Scientist: The target is proteinase inhibitor I13, a plant protein. Its site spans strands, neighboring loops and helical segments, and the binder is an antibody Fv.

Target sequence: MASICEQVEQGKTSWPELVGETGECAATTIKNENPLVNTRIILEGTVIPLIYICDRVLIWVNDKGITIQTPTIG

Starting binder: VH: QVQLVQSGAEVKKPGASVKVSCKAFGYTFTSNYMHWVRQAPGQGLEWVGWIRPYDGGTNYAQKFQGRVTMTRDTSISTAYMELSRLRSDDTAVYYCARESDYYPTLKIWGQGTMVTVSS VL: DIQMTQSPSSVSASVGDRVTIACRASESVSMMLNWYQQRPGKAPQLLIYAASLLASGVPSRFSGSGSGTDFTLTINSLQPEDFATYYCQQDLTSPYTFGGGTKLEIK

Co-folded model of the target and the binder:
């Protein structure tokens, strides 16, 4: 059986079309399109560790909860 | 409707082990991390660890490393937490809690399982 | 491990009051701070995530603020159902530690 990272990367890995959607709508779409990923809504300006996580999709939102950059695995 | 149902209360002696179950309903069990959180009587919440049901991967708080084992059976949508070498200070309500679909927070909680460790 | 310290440990207040609860992390957790409400005999319920974002269905009288090490939960115009214990939790790094809790009691 392929590792979780290998299986996740066989599916969709980037969602440029979701910029401008609410973070929750974006998370729902992402989960539907790649069920193996876990989304995390992150407020712009948050400082996070520079590490790659193969089953994570960060959804950067502004203070109104609107997605402001392309959600991508990492 | 999304729901987590836990096994019933347990009374154990020091040195024994306990295995608490958490059955998931209303969603695809393998799609969300499952956490375990405990609460001693009159005390606050304490994070124990998580399991990723997809592949069984786990992460435990250091305090429990070597004594806790989290497993799951995907065929019956059930997560388990086993705690060994029980001490009286392990007396607590043990909750399973599922991460939200949208953010990494504990949105869906089981009803809790009381584990009492007494001689 | 990142220690989460809440203050006060308990507070007495009346319906209609404004209450502020503090949470301090032993090292920066950025904005990765959540707040939970627990009524007696019940499982916790999520109120706030990412320091300031309201969970779905949570009344707007609840608000969260802060970043780094210092965080605040504010409840404007307390209602009878708000008398409960409140916990902060960091989710930056494992173990995802909770604060010790703040019990909000009716005066």
């Amino acid at each position: 059986m392929a590792s979780i990272c290998e299986q996740v990367e066989q599916g969709k890995t980037s969602w440029p079309e979701l910029v401008g959607e609410t973070g929750e709508c974006a998370a729902t779409t992402i989960k539907n399109e790649n069920p193996l990923v876990n989304t995390r809504i992150i407020l712009e300006g948050t400082v996070i560790p520079l590490i790659y996580i193969c089953d994570r999709v960060l959804i950067w939102v502004n203070d109104k909860g609107i997605t402001i950059q392309t959600p991508t695995i990492g | 409707q999304v729901q987590l149902v836990q096994s019933g209360a347990e009374v154990k002696k020091p040195g024994a082990s306990v295995k608490v179950s958490c059955k998931a309903f209303g969603y695809t069990f393998t799609s969300n991390y499952m956490h375990w959180v405990r609460q001693a009587p009159g005390q606050g919440l304490e994070w124990v660890g998580w399991i990723r049901p997809y592949d069984g991967g786990t992460n435990y708080a250091q305090k429990f490393q070597g004594r806790v084992t989290m497993t799951r059976d995907t065929s019956i949508s059930t997560a388990y937490m086993e705690l060994s070498r029980l001490r009286s200070d392990d007396t607590a309500v043990y909750y399973c809690a599922r991460e939200s679909d949208y953010y990494p927070t504990l949105k869906i909680w089981g009803q809790g399982t009381m584990v009492t460790v007494s001689s | 491990d990142i220690q989460m310290t809440q203050s006060p440990s308990s507070v007495s207040a009346s319906v209609g009051d404004r209450v502020t609860i503090a949470c301090r992390a032993s090292e920066s957790v950025s904005m990765m701070l959540n707040w939970y409400q627990q009524r007696p005999g019940k499982a916790p319920q999520l109120l706030i995530y990412a320091a300031s974002l309201l969970a779905s269905g949570v009344p707007s009288r609840f608000s969260g603020s802060g970043s780094g090490t210092d965080f605040t939960l504010t409840i404007n115009s307390l209602q009878p159902e708000d008398f409960a214990t409140y916990y902060c939790q960091q989710d930056l790094t494992s173990p995802y530690t909770f604060g010790g809790g703040t019990k909000l009691e009716i005066k």

Colleague: Structures and binding changes alike come from computation, not from the lab. Numbering runs sequentially along each chain.

Scientist: What does light Met32 to Phe do in CDR-L1?

Colleague: Computed binding goes down. Methionine rests against target Arg40 and Ile48. The variant has no reliable pose, so the ring's contacts are unknown.

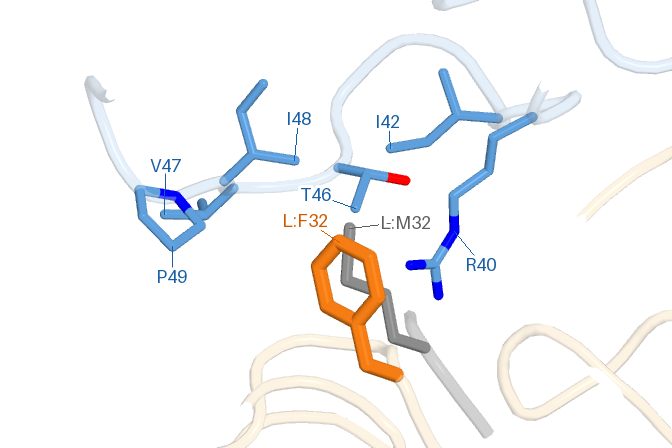
Light Met32 to Phe near target Arg40, Ile42 and Ile48, with the old side chain gray, the new one orange and target residues blue. Dashes in these pictures mark polar contacts in a single prediction; the description keeps to bonds found in a majority of the models.

Scientist: And light Met32 to Trp?

Colleague: It scores below the start. Tryptophan may be too bulky beside target Arg40 and Ile48, but without a dependable structure that is a guess.

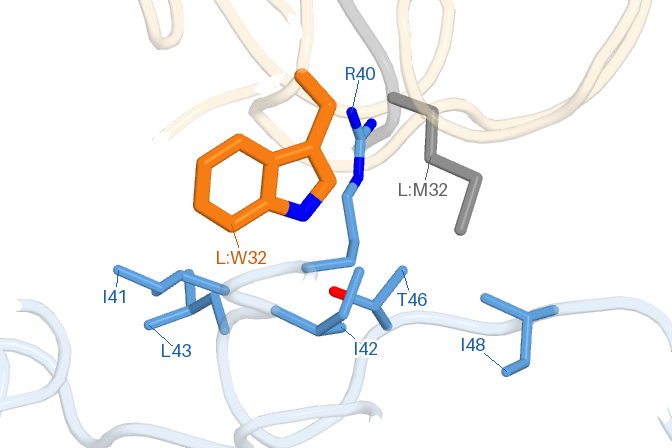
Light Met32 to Trp, with target Arg40, Ile42 and Ile48.

Scientist: What about light Met31 to Tyr with light Tyr49 to Arg, in the framework?

Colleague: The pair is predicted to weaken binding. Light Met31 lies against target Leu43 and Thr46, and light Tyr49 against target Ile41. A charge may suit that isoleucine poorly, though the new contacts are uncertain.

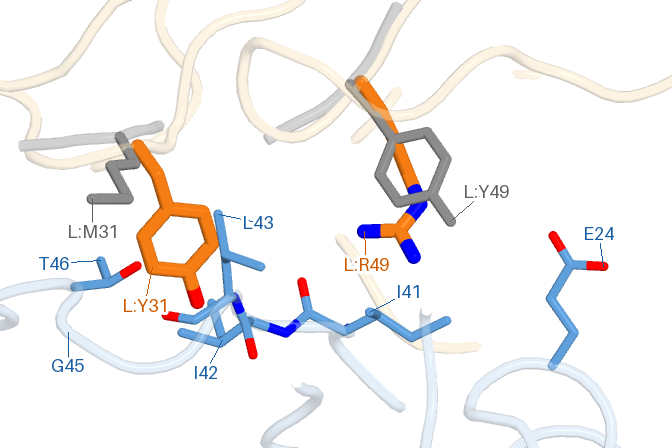
Light Met31 to Tyr and Tyr49 to Arg, overlaid on the incumbent's pose, with target Ile41, Leu43 and Thr46.

Scientist: Heavy Tyr102 to Trp, in CDR-H3, plus light Met32 to Asp?

Colleague: That comes out behind in the prediction. It enlarges a ring lying on target Glu24, Ala27 and Ile41, and removes methionine's nonpolar surface from target Ile48. No clear pose emerges, and either swap could be responsible.

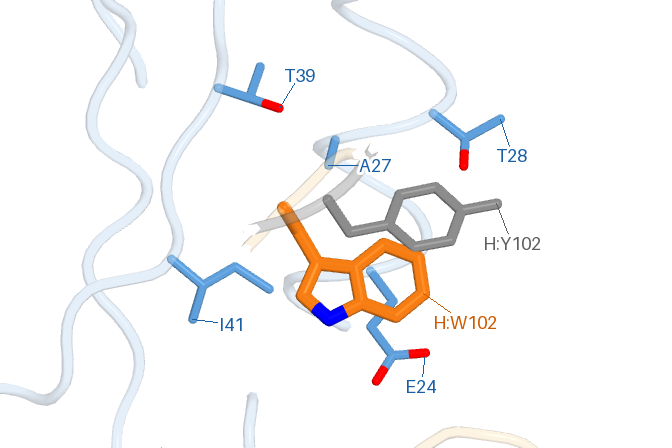
Heavy Tyr102 to Trp, with target Glu24, Ala27 and Ile41.

Scientist: In CDR-L3, how do light Asp91 to Asn and Leu92 to Tyr fare?

Colleague: Computed binding goes down sharply. Light Asp91 holds target Arg40 through a salt bridge and a backbone hydrogen bond, while light Leu92 grazes target Arg40 and Pro49. Losing the charge or adding bulk could hurt, but the variant cannot be placed reliably.

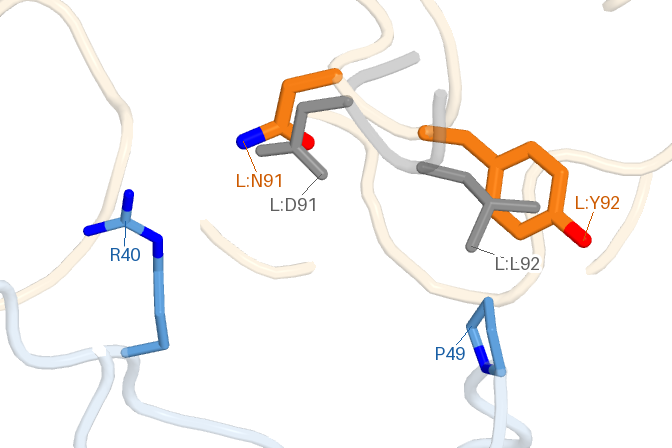
Light Asp91 to Asn and Leu92 to Tyr, with target Arg40 and Pro49.

Scientist: Light Tyr49 to Phe, together with light Ser52 to Gly in CDR-L2?

Colleague: They score below the start. The ring on target Ile41 loses its hydroxyl, and a serine that just reaches target Leu43 disappears. Those contacts don't explain the drop, and the new ones are unresolved.

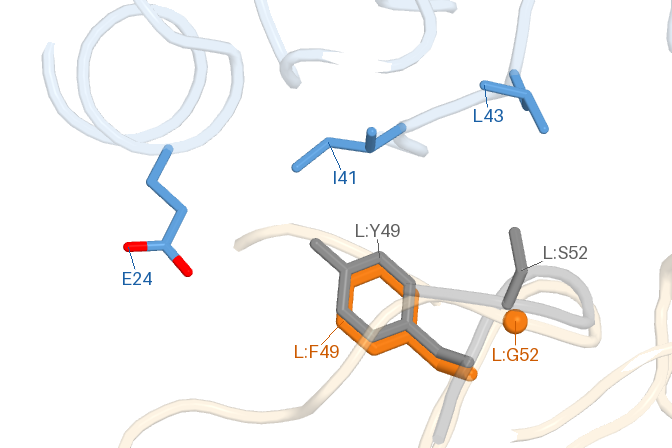
Light Tyr49 to Phe and Ser52 to Gly, with target Glu24, Ile41 and Leu43.

Scientist: What of light Leu53 to Trp and Asp91 to Lys?

Colleague: The combination is computed to be unfavorable, with no trustworthy pose. Light Leu53 only brushes target Ile41 and Val61. Lysine replaces the salt bridge partner of target Arg40 with a positive charge, so repulsion is plausible, though tryptophan may contribute.

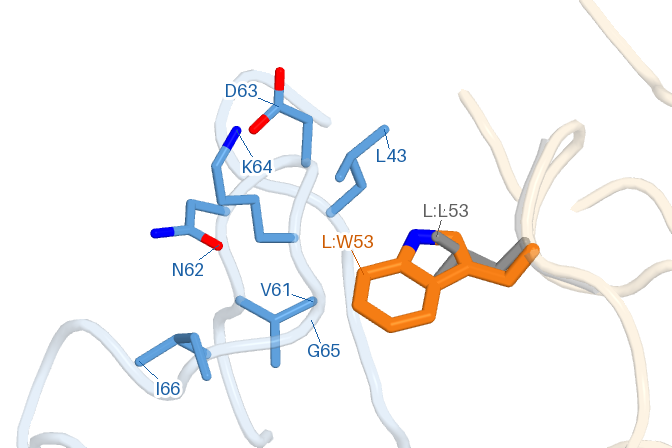
Light Leu53 to Trp, overlaid on the incumbent's pose, with target Leu43 and Val61.

Scientist: Light Ser30 to Asn with light Ser52 to Thr?

Colleague: Computed binding goes down. Light Ser30, in CDR-L1, hydrogen bonds to the backbone of target Val47, and a longer side chain might not fit there. Threonine adds a methyl near target Leu43. Where either settles is unclear.

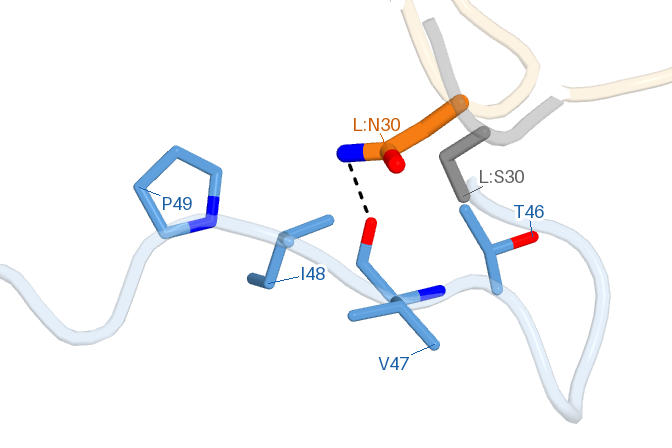
Light Ser30 to Asn, with target Val47 and Ile48.

Scientist: And light Ser30 to Thr with light Leu92 to Ser?

Colleague: This variant falls behind in the prediction. Threonine keeps a hydroxyl but adds a branch beside target Val47, while serine removes nonpolar surface near target Pro49. The pose is too uncertain to suggest which matters.

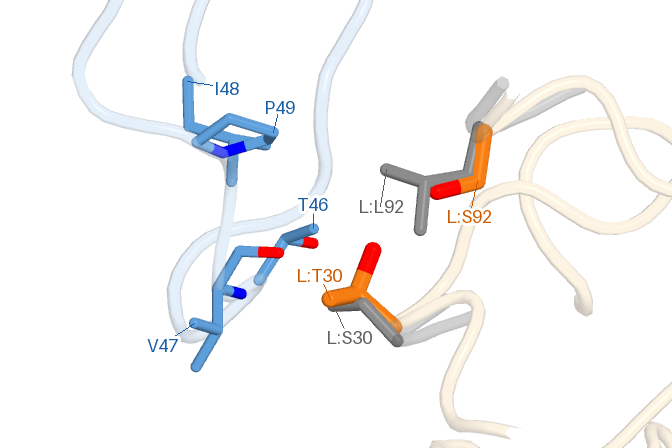
Light Ser30 to Thr and Leu92 to Ser, overlaid on the incumbent's pose, with target Val47 and Pro49.

Scientist: Light Leu92 to Val alone?

Colleague: It is predicted to weaken binding, so the start remains the incumbent. Leucine's reach toward target Arg40 and Pro49 may matter despite the faint contact, although valine's placement is unresolved.

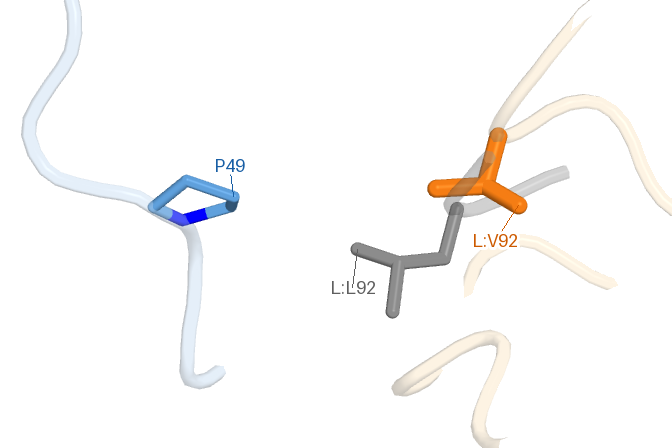
Light Leu92 to Val, with target Pro49.

Scientist: What happens with heavy Tyr33 to Arg, in CDR-H1, plus light Met32 to Phe?

Colleague: Computed binding goes up, and this becomes the incumbent. Arginine lies against target Asn38 as tyrosine does, while phenylalanine keeps target Arg40 and trades Ile48 for Ile42. The pose shifts, bringing heavy Arg52 and Asp55 onto target Leu36, and heavy Tyr54 onto target Pro35. Hydrogen bonds to target Gln7 and Thr39 go, as does light Met31's contact with target Leu43. Since phenylalanine alone scores below the start, arginine appears to make the difference, at least in its company.

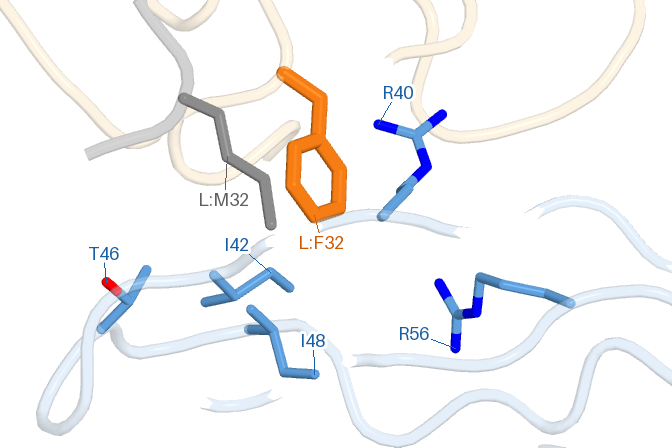
Light Met32 to Phe, with target Arg40, Ile42 and Ile48.

Scientist: From there, heavy Pro104 to Asn in CDR-H3, with light Ser30 to Ala?

Colleague: The variant scores above the incumbent, and both swaps carry forward. Proline's packing against target Arg40 gives way to glancing contact with target Asn38, Thr39 and Arg40. Alanine stays against target Ile48 but loses serine's bond to target Val47. These contacts don't explain the gain.

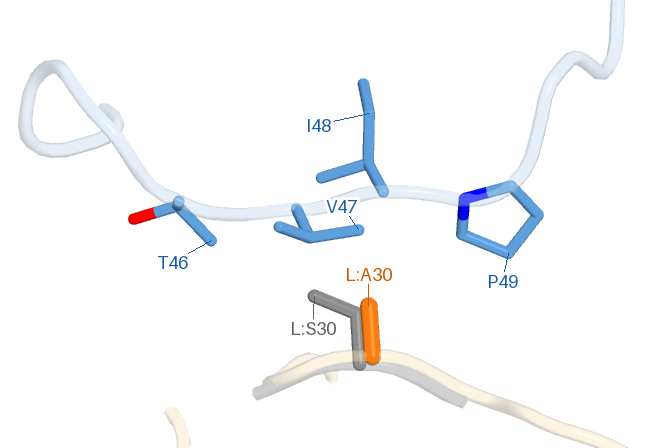
Light Ser30 to Ala, with target Val47 and Ile48.

Scientist: Heavy Asn32 to Ser in CDR-H1, and heavy Arg52 to Ser in CDR-H2?

Colleague: They come out far behind in the prediction, without a credible pose. Heavy Asn32 hardly reaches target Lys31, whereas heavy Arg52 leans on target Leu36 and forms a salt bridge with target Asp55. Losing arginine seems the likelier cause, though it isn't isolated.

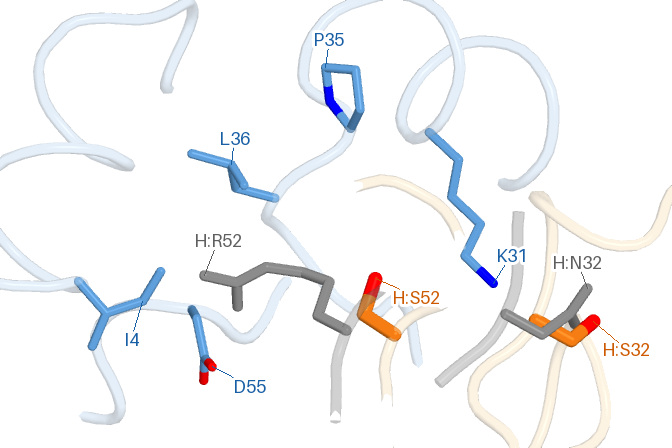
Heavy Asn32 to Ser and Arg52 to Ser, with target Lys31, Leu36 and Asp55.

Scientist: How about light Met31 to Asp?

Colleague: It is predicted to strengthen binding greatly, giving a new incumbent. Methionine only skims target Arg40 and Thr46. Aspartate forms a salt bridge with that arginine and bonds to it through its own backbone. Heavy Asn104 gains a hydrogen bond to the backbone of target Thr39, while light Asp91 loses its salt bridge. Light position 31 may be the better place from which to meet the arginine's charge.

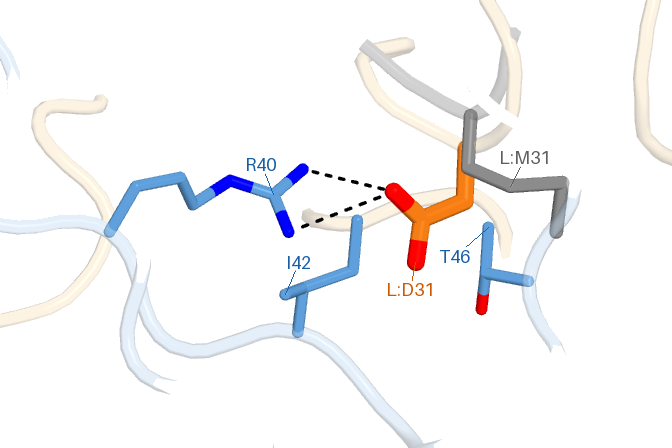
Light Met31 to Asp, with target Arg40, Ile42 and Thr46.

Scientist: Heavy Tyr103 to Ile in CDR-H3, with light Ala30 to Ser?

Colleague: That scores far below the incumbent. Tyrosine covers target Arg40 and Ile41, but isoleucine reaches only the arginine. Serine regains its bond to target Val47, and the salt bridge moves from light Asp31 back to light Asp91. Heavy Tyr102 and Asn104 lose their bonds to the target backbone, suggesting a looser hold on that strand.

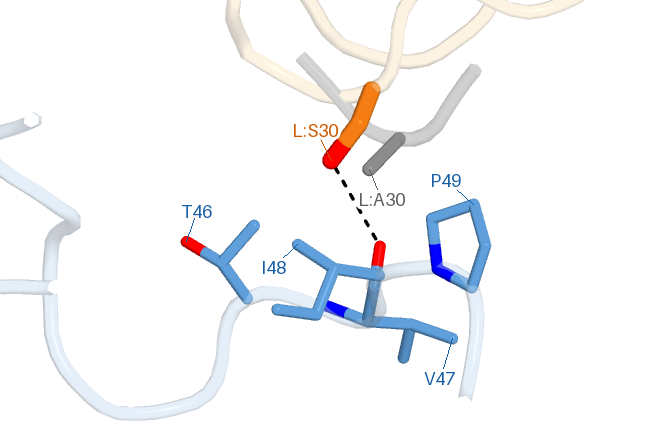
Light Ala30 to Ser, with target Val47 and Ile48.

Scientist: Light Ala30 to Val, plus light Ala50 to Tyr in CDR-L2?

Colleague: Computed binding goes down steeply. Valine meets target Pro49 instead of Ile48. Where light Ala50 scarcely touches target Arg40, tyrosine lies against target Ile42 and Leu43 and hydrogen bonds to target Thr46 and the Leu43 backbone. Light Asp91 also regains both links to target Arg40. However, that arginine loses heavy Tyr103's packing and light Asp31's backbone bond, and heavy Asn104 releases target Thr39. Those losses seem to outweigh the additions.

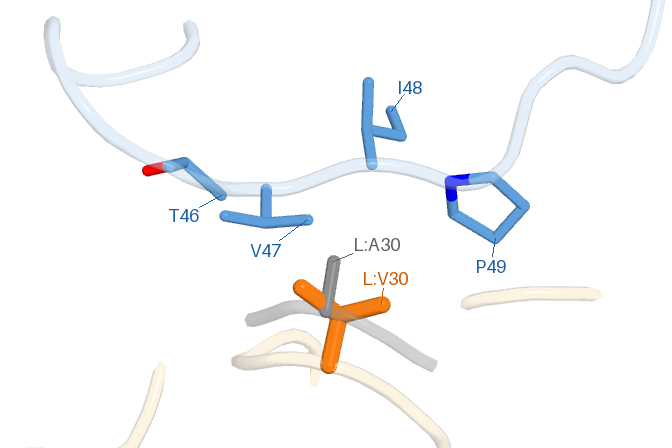
Light Ala30 to Val, with target Ile48 and Pro49.

Scientist: And light Phe32 to Glu?

Colleague: It is computed to be strongly unfavorable. Glutamate stays against target Arg40 and adds a salt bridge, but gives up the ring's contacts with target Ile42 and Ile48. Heavy Asn104's bond to target Thr39 and light Asp31's backbone bond also go. Extra charge apparently cannot replace nonpolar packing here.

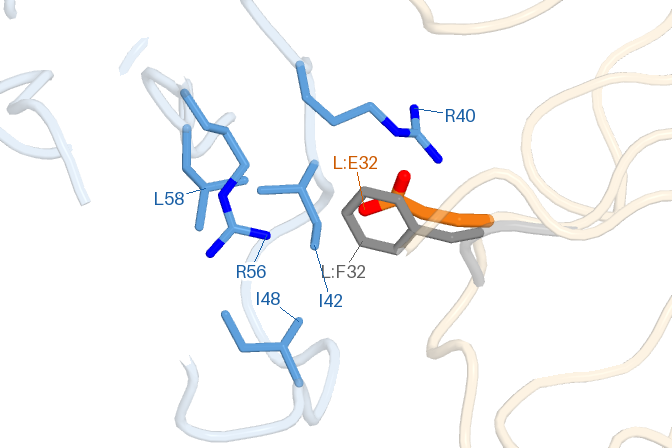
Light Phe32 to Glu, with target Arg40, Ile42 and Ile48.

Scientist: Which design ranks highest overall?

Colleague: The one carrying heavy Tyr33 to Arg and Pro104 to Asn, with light Ser30 to Ala, Met31 to Asp and Met32 to Phe. Its computed binding is far above the start's, and its interface is confidently predicted.

Its sequence: VH: QVQLVQSGAEVKKPGASVKVSCKAFGYTFTSNRMHWVRQAPGQGLEWVGWIRPYDGGTNYAQKFQGRVTMTRDTSISTAYMELSRLRSDDTAVYYCARESDYYNTLKIWGQGTMVTVSS VL: DIQMTQSPSSVSASVGDRVTIACRASESVADFLNWYQQRPGKAPQLLIYAASLLASGVPSRFSGSGSGTDFTLTINSLQPEDFATYYCQQDLTSPYTFGGGTKLEIK

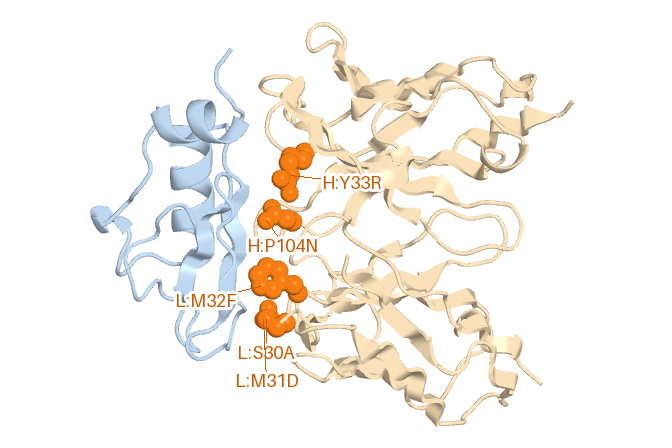
The whole final complex, with the target pale blue, the binder pale orange and side chains that differ from the start as orange spheres.

Scientist: So what does this target want from a binder?

Colleague: The predictions favor surrounding target Arg40 with both charge and packing: aspartate at light 31, tyrosine at heavy 103, and phenylalanine at light 32, the last in company with heavy Arg33. Along the same target strand, heavy Tyr102 and Asn104 hydrogen bond to the backbone, and heavy Glu99 and Asn104 to target Asn38. Heavy Arg33 and Arg52 supply positive charge for target Asp55, while heavy Tyr54 covers target Pro35 and Leu36. Nonpolar light Ala30 and Leu92 meet the loop around target Ile48.

They disfavor glutamate at light 32 and, in the starting design, tryptophan there or valine at light 92. Replacing light Asp91, heavy Arg52 or heavy Tyr103 also looks risky, though that evidence comes from paired swaps. Above all, they argue against adding contacts at the cost of the hold on the target strand from Asn38 to Ile42.